The site on CheD, a probable chemoreceptor glutamine deamidase from bacteria, poses a problem of mixed chemistry. Its hydrophobic side chains lie among arginines and loops with exposed backbone, so a binder must cover greasy patches while satisfying the polar groups beside them.

Target sequence: MGATRTQGQELRTLALGSCVALIMMDPKARCIAMVHVVLPESSIDPARSQKKPGHFADTAVPALLGEMKKLGSDNVGKGMIIKLVGGANVMDPNNTFNIGKRNALAIKKALWKFGMGPRAEDIGGRISRSVSVDVDTGKVKITSPGRDGWEL

Starting minibinder sequence: GKKLVTKLINPKNKRKVEVTFIVDEDEEKGVYILSMKIKKDGNVIKSKKFRFKNIYLLVAKMDELKEKIAYKYDSLGFEAEEEVEEDEQ

Modelled complex:
């Protein structure tokens, strides 16, 4: 989980599989934060959720909002730009478990409790994704093995 | 898929790293098995197995390992050339 408002910086995460990068951007406060959500519910591993609340969809949203608040973002809802990236079903034969889809849905459910939703998403499929978020421009760049990069 | 193979290449010196994950189920013991193998220029340099009663915990571990390996080799100048999901027979 990372957050910045320092010009010239970016936030990166690499090789997302079923994890979902939850990206928050506040253009008024000029800050960004990102966490990769690994599991849909903290009840799956309560001990891990105490140490790393960002790893679970239900605890990640309030935790990331807390990081944004530390950087001077006091706005929940309308002023926050949210983007989701990842949530693939790699290594999930016949989509039996749909862990990536469950992660994405759980994040949206947690965001709804705060009156928020994603402005854009690049979710699903059977590809790994690496993500960077530029603090100056708010651009979200995605790459995947063997593919040219694209923007969200 | 049951097997994930990621091929990394350093474009400056053309060295190659191959990371393989295999997911299996041991029905007799009721556990899921995550196997990981890292090959550098064709030689196995790391091989590990992990056992989980819960598939979500296996996936969480695999994603953690994928990220750690990606950061390590990114810092060494490697790029992901190809990633292929295959059925394990």
């Amino acid at each position: 989980m990372g957050a910045t408002r320092t010009q010239g910086q970016e936030l990166r995460t690499l090789a997302l599989g079923s994890c979902v990068a939850l990206i928050m951007m506040d253009p008024k406060a000029r800050c960004i934060a990102m966490v990769h959500v690994v599991l849909p519910e903290s009840s799956i591993d309560p001990a891990r959720s105490q140490k790393k609340p960002g790893h679970f969809a239900d605890t990640a949203v309030p935790a990331l909002l807390g990081e944004m608040k530390k950087l001077g973002s006091d706005n929940v809802g309308k002023g926050m730009i949210i983007k989701l990236v990842g949530g693939a079903n790699v290594m999930d034969p016949n989509n039996t478990f749909n862990i990536g889809k469950r992660n994405a849905l759980a994040i949206k459910k947690a965001l709804w409790k705060f009156g928020m939703g994603p402005r854009a998403e690049d979710i699903g499929g059977r590809i790994s994704r690496s993500v960077s978020v530029d603090v100056d421009t708010g651009k979200v760049k995605i790459t995947s093995p063997g593919r040219d990069g694209w923007e969200l | 898929g049951k097997k994930l193979v990621t091929k990394l290449i350093n474009p400056k010196n053309k060295r190659k790293v191959e990371v393989t994950f295999i997911v299996d189920e041991d029905e007799e013991k009721g556990v899921y098995i995550l196997s990981m193998k890292i090959k550098k220029d064709g030689n196995v340099i790391k091989s590990k197995k992990f056992r989980f009663k819960n598939i979500y915990l296996l996936v969480a571990k695999m994603d953690e390992l994928k990220e750690k390996i990606a950061y390590k080799y990114d810092s060494l100048g490697f790029e992901a050339e190809e990633e292929v999901e295959e059925d394990e027979q």

All structures and binding effects here are computed rather than measured, and they may be mistaken.

The 89-residue binder lays helix 1 across target Leu14, Cys19 and Ile99. Its strand 5 pairs with the backbone of target Gly146, while strands 1 and 2 meet target Met91. Each step edits the parent, meaning the best design so far, and edits carry forward only when they improve on it.

## Step 1: Strands 1 and 2

Lys3Arg, Phe21Tyr and Ile22Lys have a negative predicted effect. These positions only graze target Met91, before and after. The differences appear on strand 5, where binder Glu82 takes over from Glu83 at target Ser128 and Pro145, and binder Glu85 leaves target Val90. The edits may disturb the sheet indirectly.

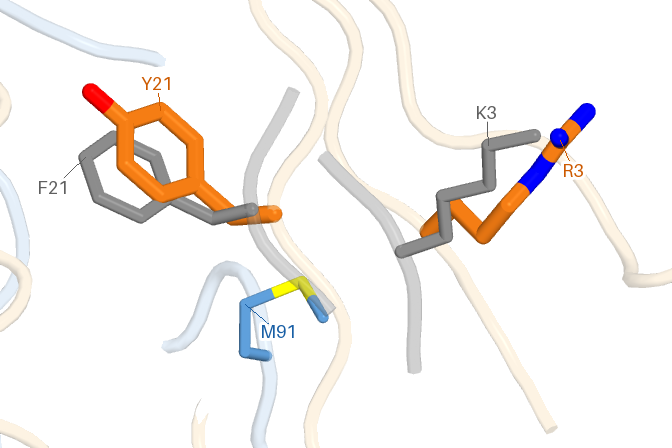
Lys3Arg and Phe21Tyr near target Met91, with old side chains gray, new ones orange and target residues blue. The close-ups each come from a single predicted structure, whose polar contacts are dashed; the description keeps to bonds found in a majority of the models.

## Step 2: Two alanines

With Ala60Val and Ala80Asn, the design is expected to be a much weaker binder. In the parent, Ala60 on helix 1 brushes target Val38, and Ala80 on strand 5 rests against target Pro145. The variant cannot be placed reliably, so crowding by the larger side chains is only a guess.

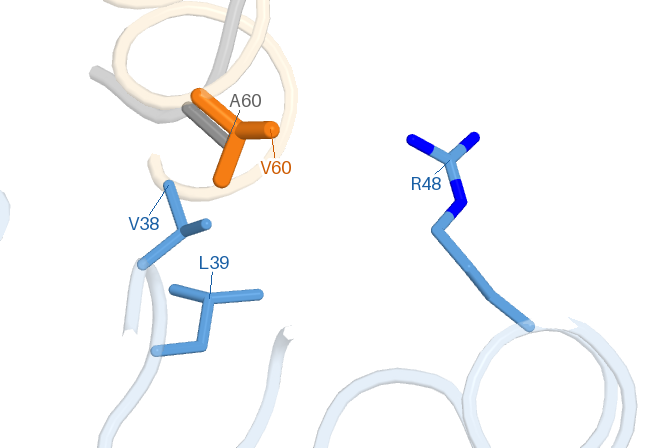
Ala60Val beside target Val38, Leu39 and Arg48.

## Step 3: Positions 32 and 66

The predicted effect of Tyr32Glu and Lys66Met is negative. On helix 1, Lys66 lies against target Ala15 and hydrogen-bonds to target Ser128. Methionine, lacking the amino group, loses that bond and most of the packing. On strand 3, position 32 also gives up its faint contact with target Phe97.

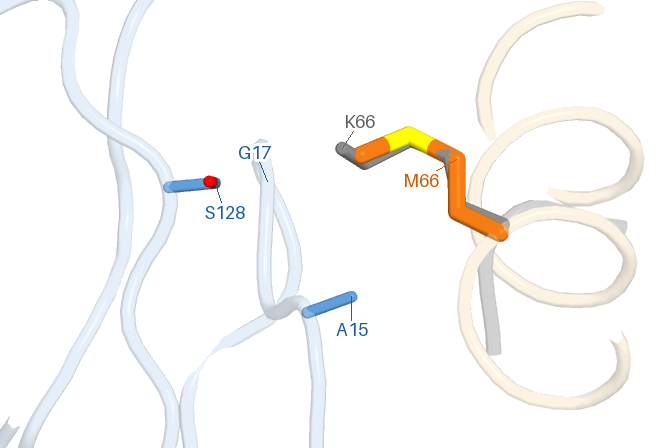
Lys66Met with target Ala15, Gly17 and Ser128.

## Step 4: Positions 59 and 82

Val59Met and Glu82Arg have a positive predicted effect, and both enter the parent. Helix position 59 still presses against target Ile99, and position 82 on strand 5 still skims target Pro145. Flexible methionine may fit better than branched valine, but the contacts do not explain the gain.

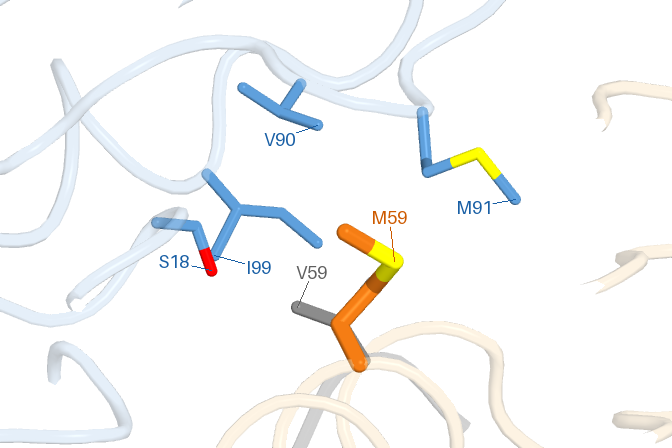
Val59Met among target Ser18, Val90, Met91 and Ile99.

## Step 5: Charges along the helix

Ala60Lys and Glu67Thr are expected to give a weaker binder. Position 60 moves from target Leu39 to Val38 and brings a positive charge near target Arg48, which probably repels it. Thr67 trades glutamate's packing and hydrogen bond at target His36 for a bond to the backbone of target Leu14. Binder Asp63 also loses its backbone bond to target Cys19.

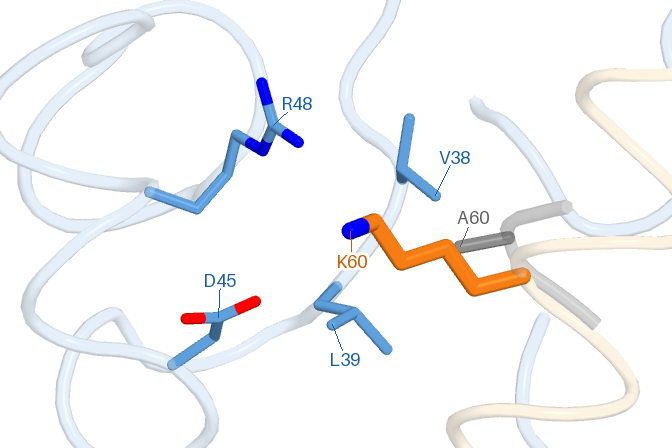
Ala60Lys near target Val38, Leu39, Asp45 and Arg48.

## Step 6: Rings in the sheet

Leu8Tyr, Phe21Tyr and Ala80Pro are predicted to be roughly neutral, so the parent stays. Position 8 on strand 1 has no lasting target contact, position 21 remains marginal at target Met91, and proline meets target Pro145 as alanine does. Binder Tyr32 gains packing against target Phe97, without evident net benefit.

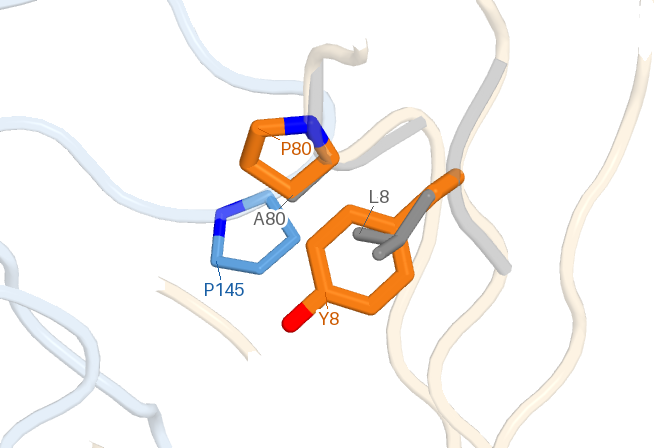
Ala80Pro and Leu8Tyr, shown with target Pro145.

## Step 7: Positions 4 and 67

For Leu4Arg and Glu67Pro, the predicted effect is strongly negative, and no dependable complex emerges. Leu4 on strand 1 covers target Val90 and Met91 in the parent, while Glu67 bonds to target His36. A charge on that greasy patch could be responsible, as could a proline interrupting the helix's backbone hydrogen bonds.

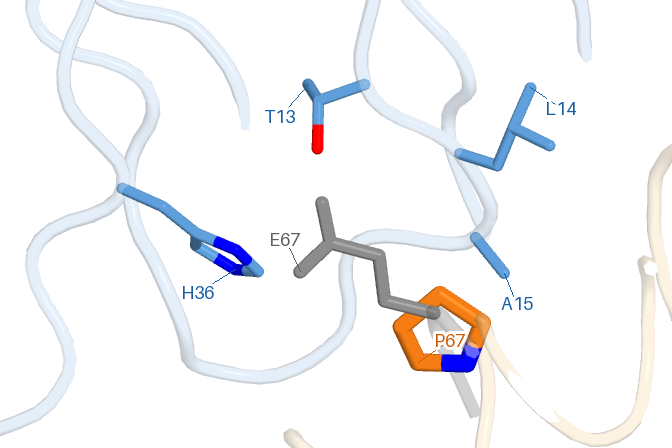
Glu67Pro with target Thr13, Leu14, Ala15 and His36.

## Step 8: The helix face

Ala60Tyr, Lys66His and Glu67Leu are expected to make a far weaker binder. Tyr60 adds contacts with target Val38 and Arg48, including a hydrogen bond to the arginine. His66 bonds to the backbone of target Ala15 instead of to Ser128, and Leu67 lies against target Leu14 and His36 without glutamate's hydrogen bond. The new contacts may fail to repay the lost bonds, though no single edit can be blamed.

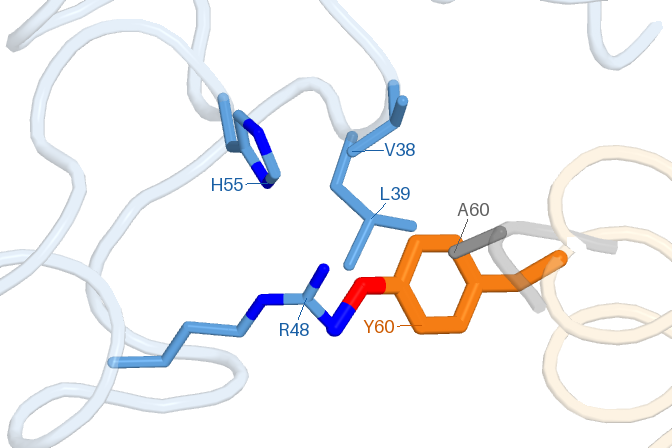
Ala60Tyr beside target Val38, Leu39, Arg48 and His55.

## Step 9: Polar to aliphatic

Tyr56Ile, Asp63Leu and Glu85Leu have a large negative predicted effect, leaving the binder's placement uncertain. In the parent's helix, Tyr56 hydrogen-bonds to target Arg102, and Asp63 to target Ser18 and Cys19. Glu85 on strand 5 forms a salt bridge with target Arg126. Hydrocarbon side chains can supply none of these, a likely source of the loss.

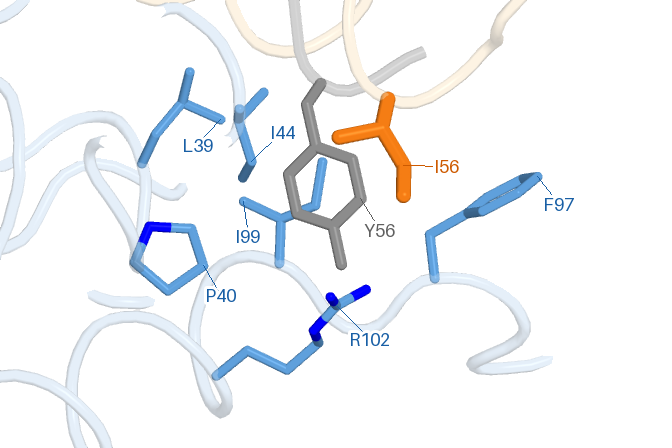
Tyr56Ile among target Leu39, Ile44, Ile99 and Arg102.

## Step 10: Positions 2, 59 and 83

A much weaker binder is expected from Lys2Ile, Met59Val and Glu83Leu, and no trustworthy arrangement is found. Lys2 on strand 1 touches target Met91 and Pro93, but sits near the like charge of target Arg126. Any relief from removing it may be outweighed by undoing Met59 or by losing Glu83's hydrogen bond to target Ser128.

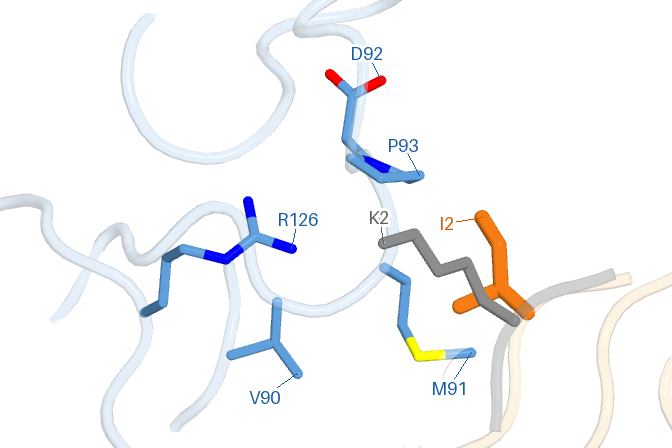
Lys2Ile near target Met91, Asp92, Pro93 and Arg126.

## Step 11: Two tyrosines

Tyr32Trp and Tyr56Leu are expected to yield a stronger binder, which becomes the parent. The broader ring of Trp32 turns a glancing contact into packing against target Pro93 and Phe97. Leu56 keeps target Ile99 but gives up tyrosine's contacts with target Leu39, Ile44 and Arg102, including the hydrogen bond. Better aromatic coverage plausibly pays for this, although the edits are not tested separately.

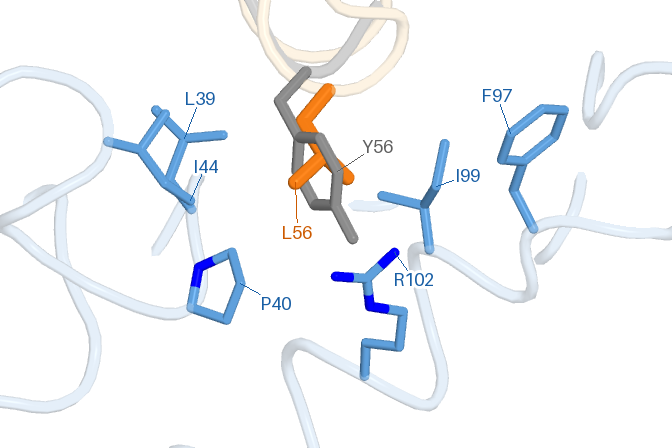
Tyr56Leu with target Leu39, Ile44, Ile99 and Arg102.

## Step 12: Positions 23 and 66

Val23Met with Lys66Leu has a negative predicted effect. Met23 on strand 2 keeps target Met91 and reaches Pro93, but binder Trp32 loses that same proline. Leu66 cannot bond to target Ser128 and hardly reaches Ala15, echoing methionine in step 3.

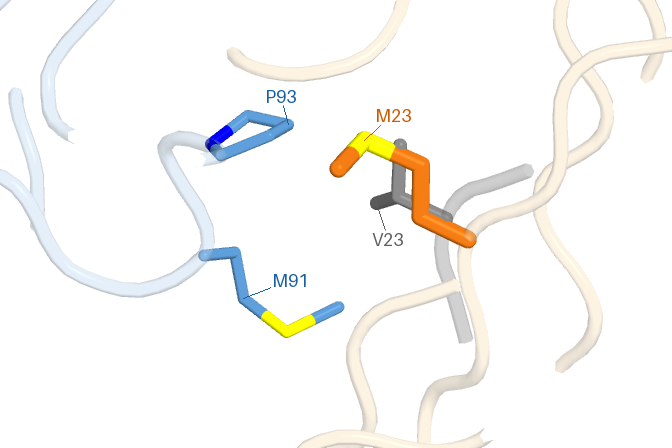
Val23Met beside target Met91 and Pro93.

## Step 13: The middle of the helix

The predicted effect of Ala60Leu, Asp63Thr and Lys66Gln is strongly negative. Leu60 spreads over target Val38, Leu39 and Arg48, and the binder shifts. Thr63 touches target Val38 in place of aspartate's hydrogen bonds to target Ser18 and Cys19, while Gln66 loses target Ser128. These polar links may be what holds the helix in register.

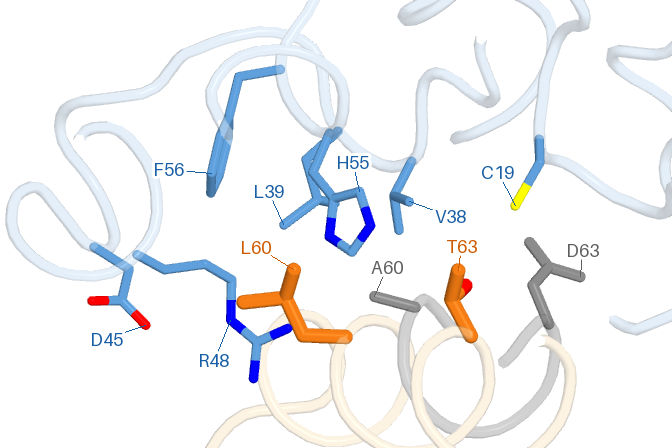
Asp63Thr and Ala60Leu with target Cys19, Val38, Leu39 and Arg48.

## Step 14: Positions 2, 67 and 82

With Lys2Phe, Glu67Gly and Arg82Ile, a weaker binder is expected. Phe2 gains target Pro93 as binder Trp32 loses it, and position 82 stays peripheral. Gly67 surrenders hydrogen bonds to target Thr13 and His36, has no side chain to pack in their place, and may loosen the helix.

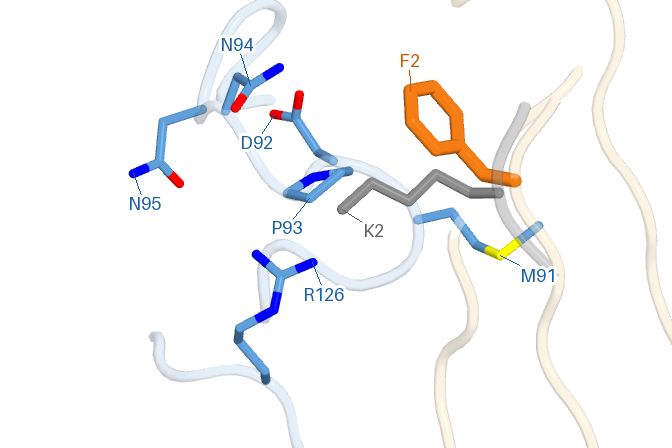
Lys2Phe near target Met91, Pro93 and Arg126.

## Step 15: Successive helical turns

Asp63Glu, Glu67Leu and Tyr71Glu have a positive predicted effect and are carried forward. Longer by one carbon, Glu63 bonds to the backbone of target Gly17 as well as Ser18 and Cys19; backbone NH groups are natural partners for a carboxylate. Leu67 exchanges hydrogen bonds for packing against target Leu14 while keeping His36, and Glu71 largely releases that leucine. Glu67Leu also appears in the unfavorable step 8, so its companion edits seem to matter.

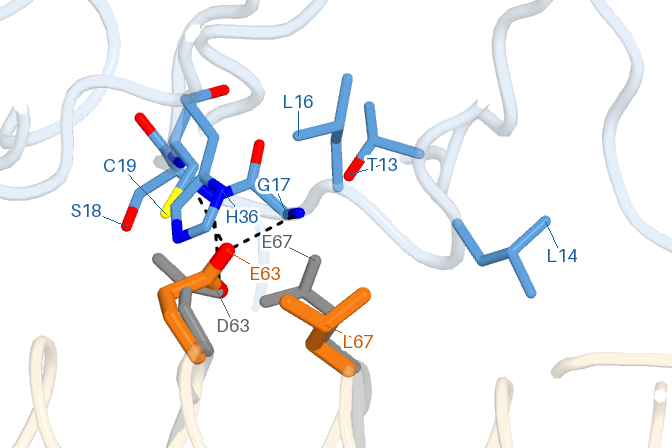
Asp63Glu and Glu67Leu with target Leu14, Gly17, Ser18, Cys19 and His36.

## Step 16: Strand 5 and the tail

Ala80Pro and Gln89Asn leave predicted binding about the same and are not kept. Proline again preserves the contact with target Pro145, and terminal position 89 has no steady partner. Binder Glu63 loses its packing against target Ser18 at little apparent cost.

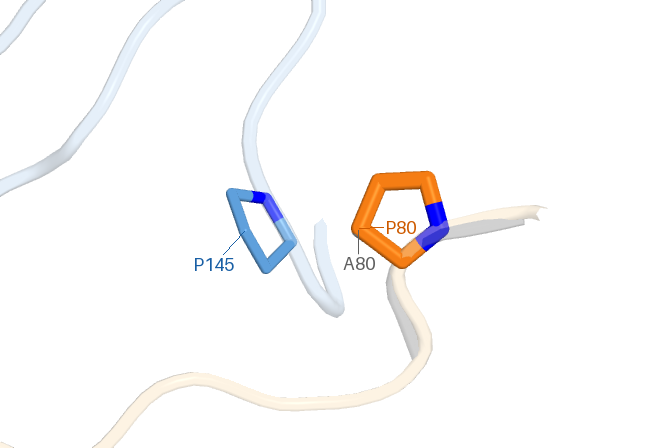
Ala80Pro beside target Pro145.

## Step 17: Strands 1, 2 and 4

The predicted effect of Lys3Arg, Arg15His and Ile45Val is essentially neutral, and the parent stands. Binder position 3 still only brushes target Met91, while binder positions 15 and 45 make no persistent contact. Glu63's packing on target Ser18 again slips.

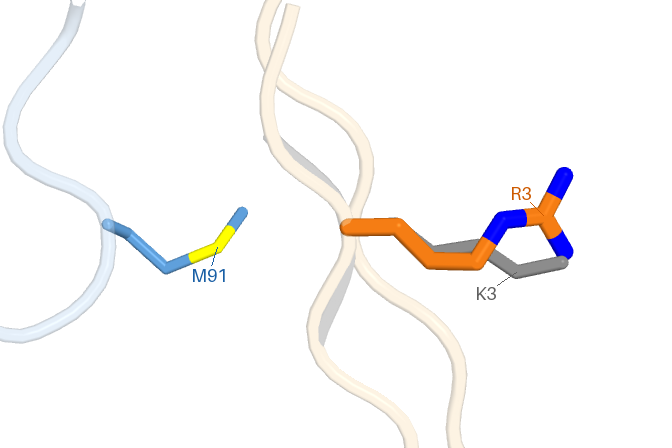
Lys3Arg near target Met91.

## Step 18: Positions 4, 56 and 62

Leu4Arg, Leu56Tyr and Met62Leu are expected to produce a far weaker binder. Tyr56 recovers its bond to target Arg102, and Leu62 on the helix still meets target Met91. Arg4 leaves target Val90 for Pro93 and bonds to the Met91 backbone. The binder shifts, and its Trp32 loses target Pro93. Leu4Arg is shared with step 7, which makes it a suspect, though an unproven one.

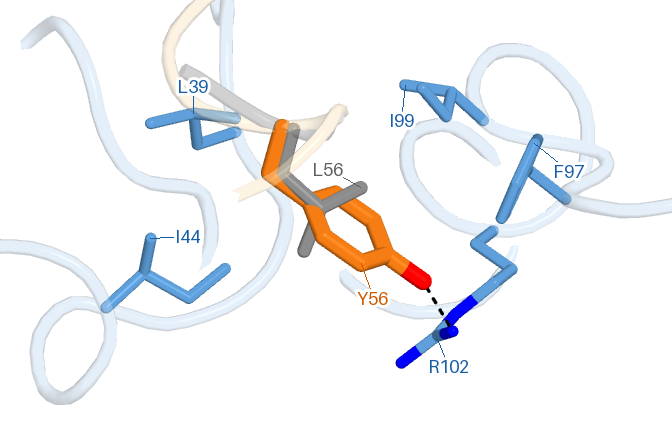
Leu56Tyr among target Leu39, Ile44, Phe97, Ile99 and Arg102.

## What the predictions favor

The best design comes from step 15 and is expected to be a much stronger binder than the start, with a confidently modelled interface. It carries Tyr32Trp, Tyr56Leu, Val59Met, Asp63Glu, Glu67Leu, Tyr71Glu and Glu82Arg.

Final sequence: GKKLVTKLINPKNKRKVEVTFIVDEDEEKGVWILSMKIKKDGNVIKSKKFRFKNILLLMAKMEELKLKIAEKYDSLGFEAEREVEEDEQ

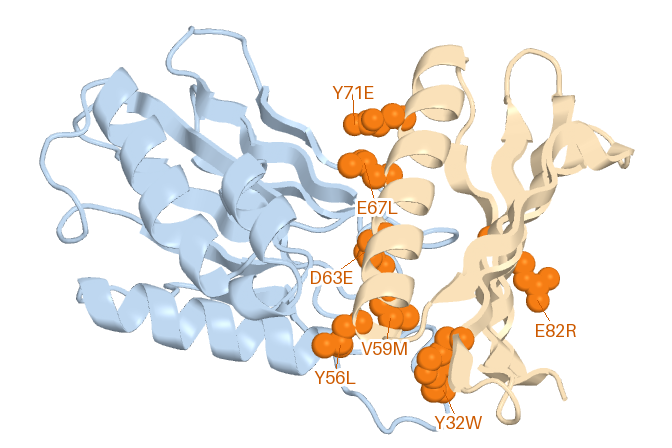
The final complex, with the target pale blue, the binder pale orange and side chains that differ from the start as orange spheres.

The predictions favor hydrophobic cover from target Val90 to Ile99: binder Leu4, Val23 and Met62 around target Met91, tryptophan at 32 against target Pro93 and Phe97, and binder Leu56 and Met59 at target Ile99. Leucine at 67 can cover target Leu14 and His36.

They also favor well-placed polar groups. Binder position 63 suits a carboxylate, glutamate in the best design, facing the backbone of target Gly17 to Cys19. Binder Lys66 and Glu83 bond to target Ser128, binder Asp74 and Glu85 pair with target Arg12 and Arg126 respectively, and strand 5 keeps its backbone link to target Gly146.

Because the edits come in groups, the warnings are inferences. The predictions argue against enlarging binder Ala60, replacing Lys66, putting arginine at 4, placing proline or glycine at 67, or swapping the acids at 63, 83 and 85 for hydrocarbons. They also discourage new contacts with target Pro93 that come at the expense of binder Trp32.